Q: An aspartate in a loop, with another aspartate close by on either side, marks out this site. What protein is it on, and what faces it?

A: The target is adenine phosphoribosyltransferase from Thermoplasmata, and the binder is a nanobody. All the structures and effects on binding here are computed predictions, not measurements.

Q: The target sequence is: MPSDYPLLTASFLSSPVVDRNGYPYFVNPVSDGIPRMDAALLDEVADGIVSLCDLDCDVVLAPEAMGIPLAVCITLRTGVPYAVIRKRSYGLPGEIALDQRTGYSKSPMYINGVSPGTRVAIVDDVVSTGGTLRAVVGALREAGAVVTEVVAVYSKRKDVSDLSAELGIPVRYLLAVSSSGGRPALL

The starting nanobody is: QVQLVESGGGLVQAGGSLRLSCAASGRGVRRALRGWFRQAPGKEREFVAVVNLNTGITDYAHSVKGRFTISRDNAKNTVYLQMNSLKPEDTAVYYCAVLVRRGSRWEARYWGQGTQVTVSS

Backbone model:
């Protein structure tokens, strides 16, 4: 059977894998913007996300940097606005600061444009163990938001049902992938 | 799942007017692109009009521009299609839909059950 996402699959399988502190890390247009993002690939990914997801939400929330292109395409297709999880505080009223909440994080994250009752769908390039996702969902819920679903382009695990059950929301992905063997492989 | 309920269809003479309503409820009501498609007997469904519920920006099929107006009432989760200067070729079942933009085309994600509009000459 042909892949549901032939361009995404070809893009992933052609990705170089580099060493990052002893861990094999794939470098890819979706996850890194490298070497460049083609329109056809971006269209395939965006069409897949829109088809797979409900997007019954007030806002699509995407982490910078590589969540942003996905969020733009979703907004253009659906009319649902997007907002960005930033690495920098703006000091605006109602800003959610995850670094302040964890007390231990060295990767600060800041969310604006979310109020109590706001329904949020989260879009990102990759889901792995879900640590960052747990922190974001927790912070949004503490602020009174409703997280409706999570979608990633890549998952580093074929089965994310444990994470979905833990969070109480759908966790979706387009392609399950690995680079643990030092080269890209589909799961 | 979003439930879309159309009303306001009927029989009208050429040159006349009708206003269709589409009330939305349930899961999916926050999808911003709402609009209308129509299907004449023996033909495929075709795009008629869309409105962005957040911005009010609209788009229309060429065949209805200047005659049809789409509008919204967000408090009632309802969109309207005002159809003026009706022609016999406007005869169709009109479907409310949640829309998706795919390139240069409008596609529907969810559909209502439809309301019949018949324009007699």
């Amino acid at each position: 059977m042909p892949s549901d996402y032939p361009l995404l699959t070809a893009s992933f399988l052609s990705s170089p894998v580099v060493d990052r502190n002893g861990y094999p890390y794939f470098v890819n247009p979706v996850s890194d913007g490298i070497p460049r993002m083609d329109a056809a690939l971006l269209d395939e990914v965006a069409d897949g996300i829109v088809s797979l997801c409900d997007l019954d939400c007030d806002v699509v929330l995407a982490p910078e940097a590589m969540g942003i292109p996905l969020a733009v395409c979703i907004t253009l297709r659906t009319g649902v606005p997007y907002a960005v999880i930033r690495k920098r505080s703006y000091g605006l009223p109602g800003e959610i600061a995850l670094d302040q909440r964890t007390g231990y994080s060295k990767s600060p994250m800041y969310i604006n444009g979310v109020s109590p009752g706001t329904r949020v769908a989260i879009v990102d390039d990759v889901v792995s163990t879900g640590g960052t996702l747990r922190a974001v969902v927790g912070a949004l819920r503490e602020a009174g938001a409703v997280v409706t679903e999570v979608v990633a382009v890549y998952s580093k695990r074929k089965d994310v049902s444990d994470l979905s059950a833990e969070l109480g929301i759908p966790v979706r992905y387009l392609l399950a992938v690995s680079s643990s063997g030092g080269r890209p492989a589909l799961l | 799942q979003v439930q879309l309920v159309e009303s306001g269809g009927g029989l009208v003479q050429a040159g006349g007017s009708l206003r269709l309503s589409c009330a939305a409820s349930g899961r999916g009501v926050r999808r911003a692109l709402r609009g209308w498609f129509r299907q004449a007997p023996g033909k495929e469904r075709e795009f008629v009009a869309v409105v962005n519920l957040n911005t009010g920006i609209t788009d229309y099929a060429h065949s209805v521009k200047g005659r049809f107006t789409i509008s919204r009432d967000n408090a009632k989760n309802t969109v309207y299609l005002q159809m003026n200067s009706l022609k016999p070729e406007d005869t169709a079942v009109y479907y409310c839909a949640v829309l998706v933009r795919r390139g240069s085309r409008w596609e529907a994600r969810y559909w209502g059950q439809g309301t019949q509009v018949t324009v007699s000459s």

With residues numbered sequentially along each chain, not by an antibody scheme, how do the two meet?

A: That aspartate is target Asp56, flanked by Asp54 and Asp58. The binder's arginine-rich CDR1 lies along this acidic loop, hydrogen bonding to Asp56 through its own backbone, and also reaches target Thr78 and Gly79. CDR3 meets target Asp47, Val50 and Arg77, all in helices.

Q: Binder Arg31 in CDR1 hydrogen bonds to the backbone of target Asp54 and rests against Leu55 and Thr78. Binder Leu33 touches target Thr78 and Gly79, and Arg109 in CDR3 bonds to the backbone of target Cys53. What would you expect from p.Arg31Leu + p.Leu33Ile + p.Arg109Asp?

A: Expect much weaker binding. The variant cannot be placed reliably on the target, so its contacts are unknown. Removing two arginines and adding an aspartate plausibly suits an acidic site poorly, but no single replacement can be blamed. The starting design remains the current lead.

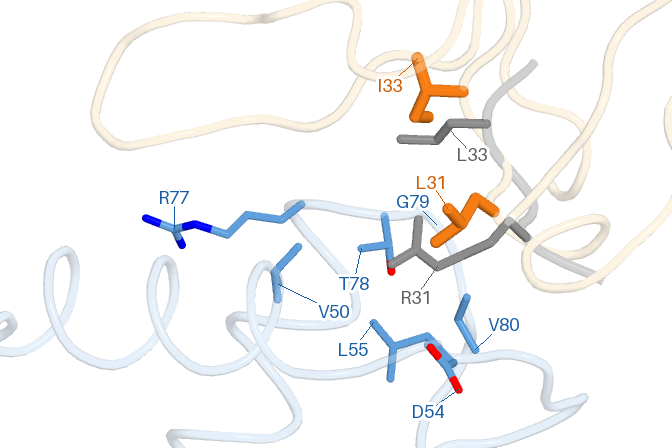
Binder p.Arg31Leu + p.Leu33Ile near target Asp54, Leu55, Thr78 and Gly79, with old side chains gray, new ones orange and target residues blue. These views use one predicted model apiece and draw its polar contacts as dashes; the text follows the consensus of the predictions, so the two can differ.

Q: Binder Arg30 bonds through its backbone to target Asp56, forms a salt bridge with Asp58 and lies against Cys57 and the similarly charged Arg119. Binder Val100 touches target Val50, and binder Arg31 sits as before. Is p.Arg30Ser + p.Arg31Leu + p.Val100Ala predicted to improve binding, or is it a liability?

A: It's a large predicted liability, with no dependable docking arrangement, and is set aside. The shorter side chains probably give up both charge attraction and contact surface.

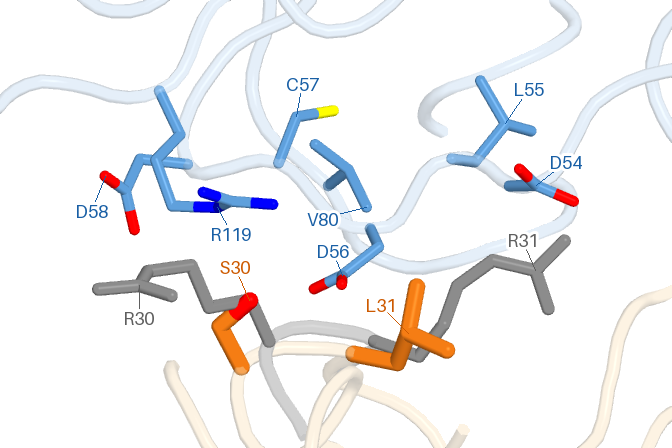
Binder p.Arg30Ser + p.Arg31Leu beside target Asp54 through Asp58 and Arg119.

Q: Binder Leu33 meets target Thr78 and Gly79, while Arg101 in CDR3 lies against target Arg77, their backbones hydrogen bonded. Is p.Leu33Lys + p.Arg101Gln likely to make the binder stickier?

A: No, it is predicted to be far less sticky, and the current lead stays. No trustworthy complex emerges. Glutamine could keep a backbone bond, so the cost may come from lost side-chain packing or from putting a charge where leucine sits.

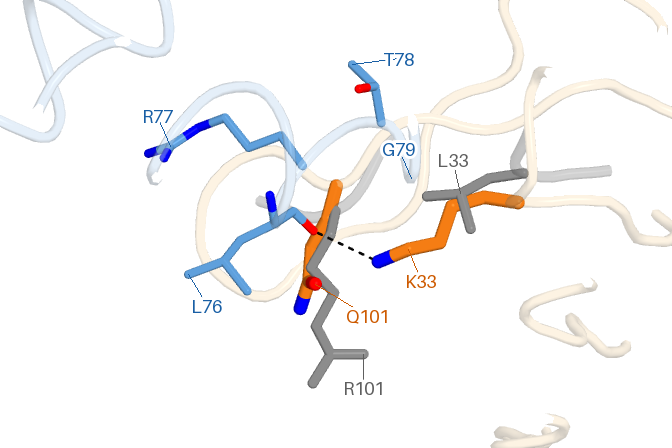
Binder p.Leu33Lys + p.Arg101Gln near target Arg77, Thr78 and Gly79.

Q: Binder Arg102 in CDR3 presses against target Asp47 and forms a salt bridge with it, close to the positive target Arg77. How would you categorise p.Arg102Lys: affinity-enhancing, affinity-reducing or affinity-neutral?

A: Affinity-reducing in the prediction, so arginine stays. Lysine keeps the salt bridge but loses the packing. Elsewhere, binder Ala32 gains contact with target Val80, and binder Asn54 loses its hydrogen bond to target Gly79. Charge alone seems insufficient here: arginine's broad, flat guanidinium group may fit against the aspartate better than lysine's small amine.

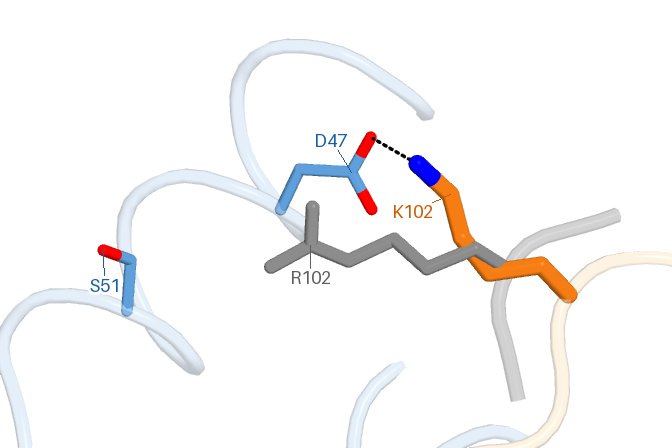
Binder p.Arg102Lys beside target Asp47 and Ser51.

Q: With binder Leu33 on target Thr78 and Gly79, and binder Arg102 paired with target Asp47, what would you expect from p.Leu33Glu + p.Arg102Phe?

A: Expect far weaker binding, and no change of lead. The variant's placement is uncertain. Phenylalanine cannot form the salt bridge, and glutamate brings negative charge toward an acidic site, so either could contribute.

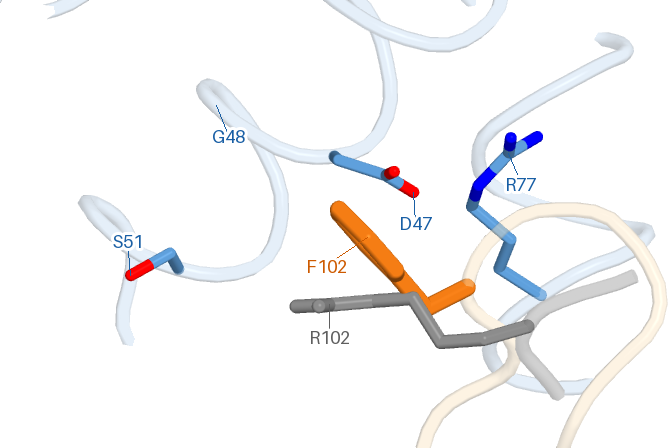
Binder p.Arg102Phe near target Asp47, Ser51 and Arg77, with the variant laid onto the earlier design's pose.

Q: Binder Arg27 in CDR1 lies against target Asp54 and Asp56, forming a salt bridge with the former. Does the prediction make p.Arg27Tyr an improvement or a liability?

A: A severe predicted liability, so it is dropped. This replacement alone leaves the nanobody without a convincing position on the target. Tyrosine offers bulk and a hydroxyl but no positive charge, which suggests that the salt bridge helps anchor CDR1.

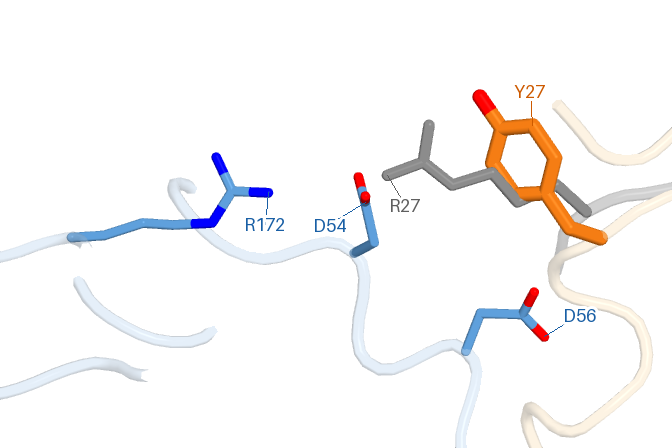
Binder p.Arg27Tyr near target Asp54, Asp56 and Arg172, with the variant superimposed on the earlier design's pose.

Q: Binder Ala32 in CDR1 touches target Gly79, and binder Arg109 bonds to the backbone of target Cys53. Is p.Ala32Arg + p.Arg109Gln likely to make the binder stickier?

A: Yes, it is predicted to be stickier and becomes the current lead. Binder Arg32 hydrogen bonds to the backbones of target Cys57 and Asp58 and lies across Gly79 and Val80. Binder Gln109 bonds to the backbone of target Val50. These contacts apparently outweigh losing binder Arg30's packing against target Asp58 and binder Asn54's bond to target Gly79, though the credit cannot be divided between the replacements.

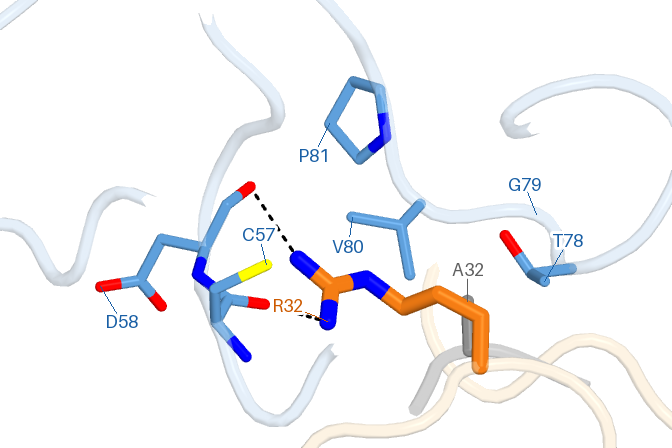
Binder p.Ala32Arg among target Cys57, Asp58, Gly79 and Val80.

Q: In this lead, binder Leu33 touches only target Thr78. Is p.Leu33Ile affinity-enhancing, affinity-reducing or affinity-neutral?

A: It is computed to be affinity-reducing, so leucine stays. Isoleucine touches target Thr78 and Gly79, and binder Asn54 regains its bond to Gly79, but binder Val100 loses contact with target Arg77. Branching nearer the backbone may shift how the loops sit, gaining local contact at CDR3's expense.

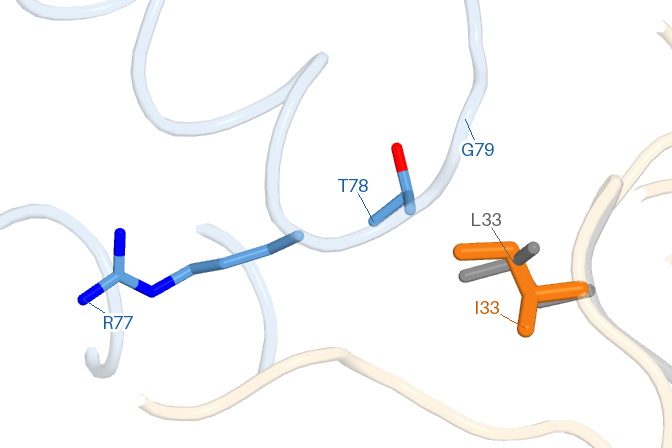
Binder p.Leu33Ile beside target Arg77, Thr78 and Gly79.

Q: Binder Leu99 in CDR3 only grazes target Arg77. What would you expect from p.Leu99Val?

A: Expect stronger binding, making this variant the current lead. Valine has the same marginal contact, so local packing does not explain the gain. Binder Arg27 is no longer close to the positive target Arg172, which hints at an indirect adjustment that eases repulsion.

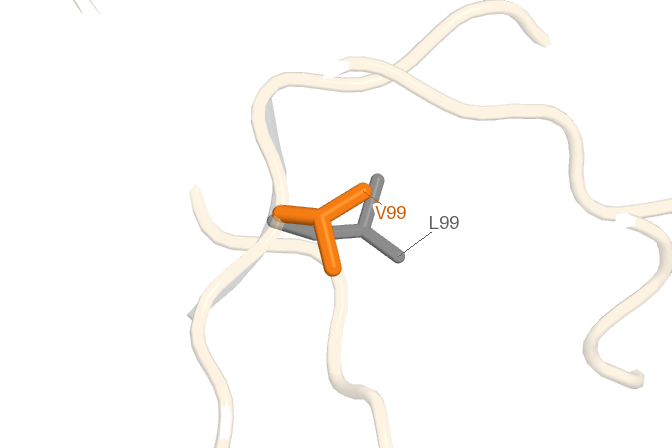
Binder p.Leu99Val, with no target residue close enough to be drawn.

Q: Binder Arg32 bonds to the target backbone at Cys57 and Asp58 and touches Asp58, Gly79 and Val80, while binder Leu33 rests on target Thr78. Is p.Arg32Tyr + p.Leu33Glu predicted to help binding, or is it a liability?

A: It's a major predicted liability and is not kept. There is no reliable complex to inspect. Tyrosine may be unable to reproduce arginine's hydrogen bonds, and glutamate may pay for shedding water at a hydrophobic position.

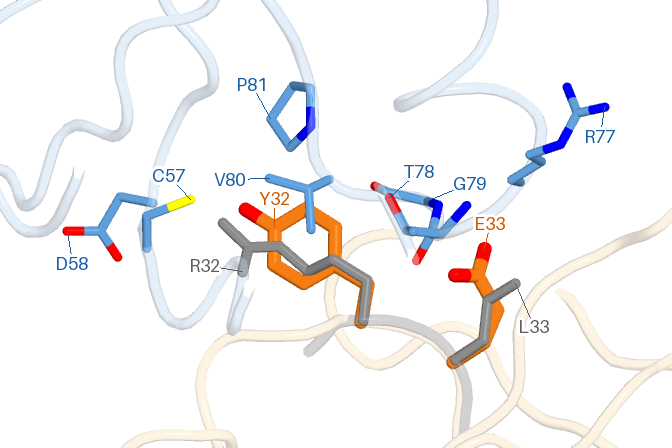
Binder p.Arg32Tyr + p.Leu33Glu near target Cys57, Asp58, Thr78 and Gly79, with the variant laid onto the earlier design's pose.

Q: Binder Val29 in CDR1 bonds through its backbone to target Asp56, binder Leu33 touches target Thr78, and Asn54 in CDR2 now has no consistent partner. Is p.Val29Gly + p.Leu33Met + p.Asn54Tyr likely to make the binder stickier?

A: No, it is modelled as much less sticky, and the current lead holds. The replaced positions show unchanged contacts, yet binder Arg30 loses its packing with target Cys57, and binder Arg32 with target Gly79. Glycine's flexibility might loosen CDR1, though methionine or tyrosine could also displace it.

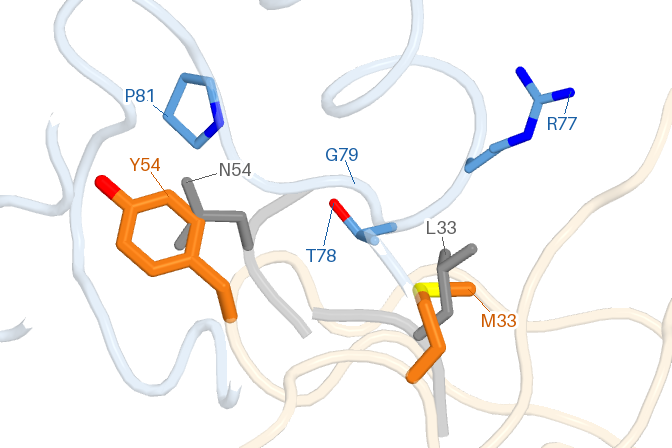
Binder p.Leu33Met + p.Asn54Tyr near target Thr78, Gly79 and Pro81.

Q: Take binder Val29 alone, with its backbone bond to target Asp56. Would you categorise p.Val29Arg as enhancing, reducing or neutral?

A: Roughly affinity-neutral, by prediction, so valine stays. Arginine only brushes target Asp56, and binder Arg30 loses its contact with target Cys57 and its salt bridge with Asp58. General attraction to the acidic loop may offset those losses, but the extra charge brings no net benefit.

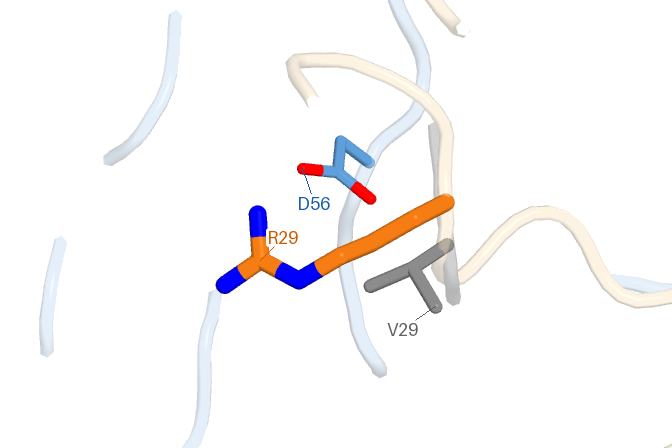
Binder p.Val29Arg beside target Asp56.

Q: Binder Arg32 still spans target Cys57, Asp58, Gly79 and Val80, while Arg34 in CDR1 and Trp106 in CDR3 make no lasting target contact. What would you expect from p.Arg32Pro + p.Arg34Lys + p.Trp106Tyr?

A: Expect stronger binding, and all three enter the current lead. Proline keeps contact with target Gly79 and Val80 but gives up arginine's hydrogen bonds. Its ring restricts the backbone and may hold CDR1 in a suitable shape. Binder Lys34 and Tyr106 still lack a regular target partner, but they could act indirectly, so proline cannot take sole credit.

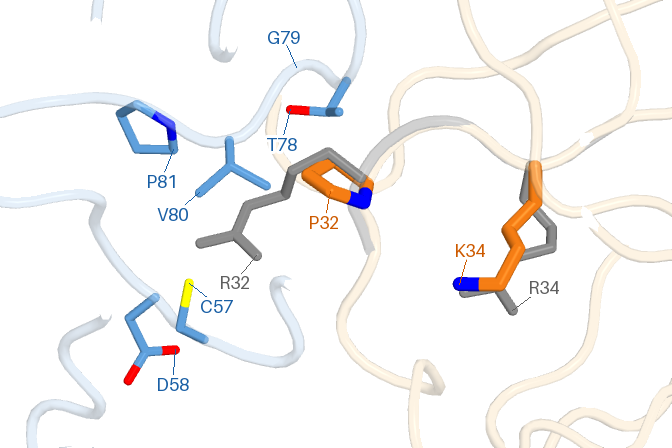
Binder p.Arg32Pro + p.Arg34Lys with target Cys57, Asp58, Gly79 and Val80.

Q: Binder Arg30 now bonds through its backbone to target Asp56 and lies against Asp56, Cys57 and the positive Arg119. Binder Gln109 bonds to the backbone of target Val50. Is p.Arg30Trp + p.Gln109Leu a predicted improvement or a liability?

A: A large predicted liability, leaving the current lead in place. Tryptophan keeps the backbone bond and packing and adds target Asp58, whereas leucine has no stable contact. Binder Arg31 gains a bond to the backbone of target Leu55 but leaves Thr78. Losing glutamine's hydrogen bond or a positive charge near the acidic loop may outweigh the added packing.

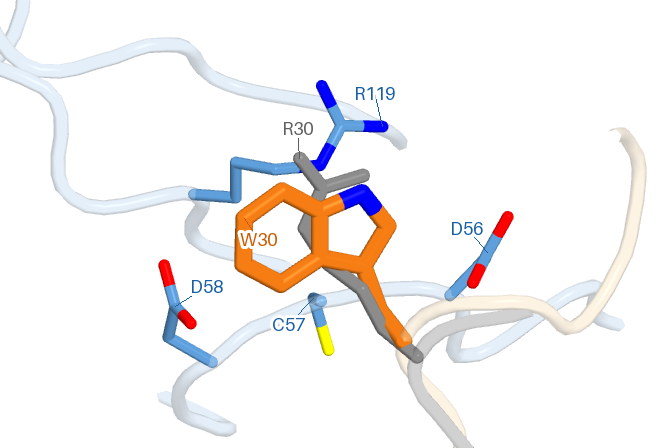
Binder p.Arg30Trp among target Asp56, Cys57, Asp58 and Arg119.

Q: Binder Pro32 rests on target Gly79 and Val80, binder Val100 touches target Arg77, and binder Gln109 bonds to target Val50. Which affinity category fits p.Pro32Arg + p.Val100Leu + p.Gln109Glu?

A: Strongly affinity-reducing, as computed, so it is not adopted. Binder Arg32 keeps the packing and adds a salt bridge to target Asp58 and a bond to its backbone, while binder Leu100 reaches both target Val50 and Arg77. However, binder Glu109 only skims target Val50, and binder Arg31 loses target Thr78. Unlike glutamine, charged glutamate cannot donate a side-chain hydrogen bond to a backbone carbonyl. That is a plausible cause, though it is not isolated.

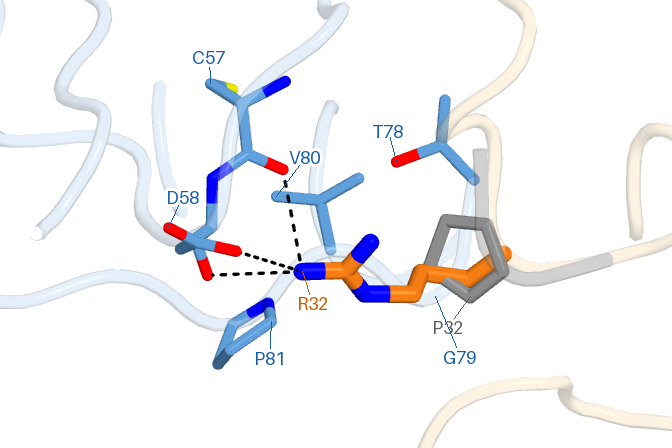
Binder p.Pro32Arg near target Asp58, Gly79 and Val80.

Q: Which design comes out best overall?

A: The one carrying p.Ala32Pro + p.Arg34Lys + p.Leu99Val + p.Trp106Tyr + p.Arg109Gln. It is predicted to bind far better than the start, with a confidently modelled interface.

Its sequence is: QVQLVESGGGLVQAGGSLRLSCAASGRGVRRPLKGWFRQAPGKEREFVAVVNLNTGITDYAHSVKGRFTISRDNAKNTVYLQMNSLKPEDTAVYYCAVVVRRGSRYEAQYWGQGTQVTVSS

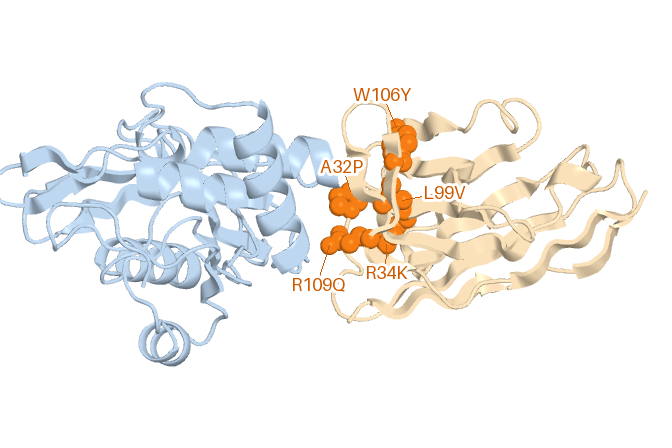
The whole final complex, with the target pale blue, the binder pale orange and side chains that differ from the start as orange spheres.

Q: What does this target want from a binder?

A: The predictions favor a positive CDR1 whose backbone at positions 28 to 30 hydrogen bonds to target Asp56, with binder Arg27 and Arg31 engaging target Asp54. They favor leucine at binder position 33 against target Thr78 and, in the best combination, proline at 32 against target Gly79 and Val80. In CDR3, the favored design has valine at 99, Val100 and the Arg101 backbone meeting target Arg77, arginine rather than lysine at 102 for target Asp47, and a neutral hydrogen-bond donor at 109 for target Val50.

They argue directly against tyrosine at binder position 27 and isoleucine at 33. Less certainly, because the replacements come in groups, they disfavor leucine at 31, charge at 33, and acidic or hydrophobic side chains at 109. Extra local contact is no sure gain when it disturbs the rest of the interface.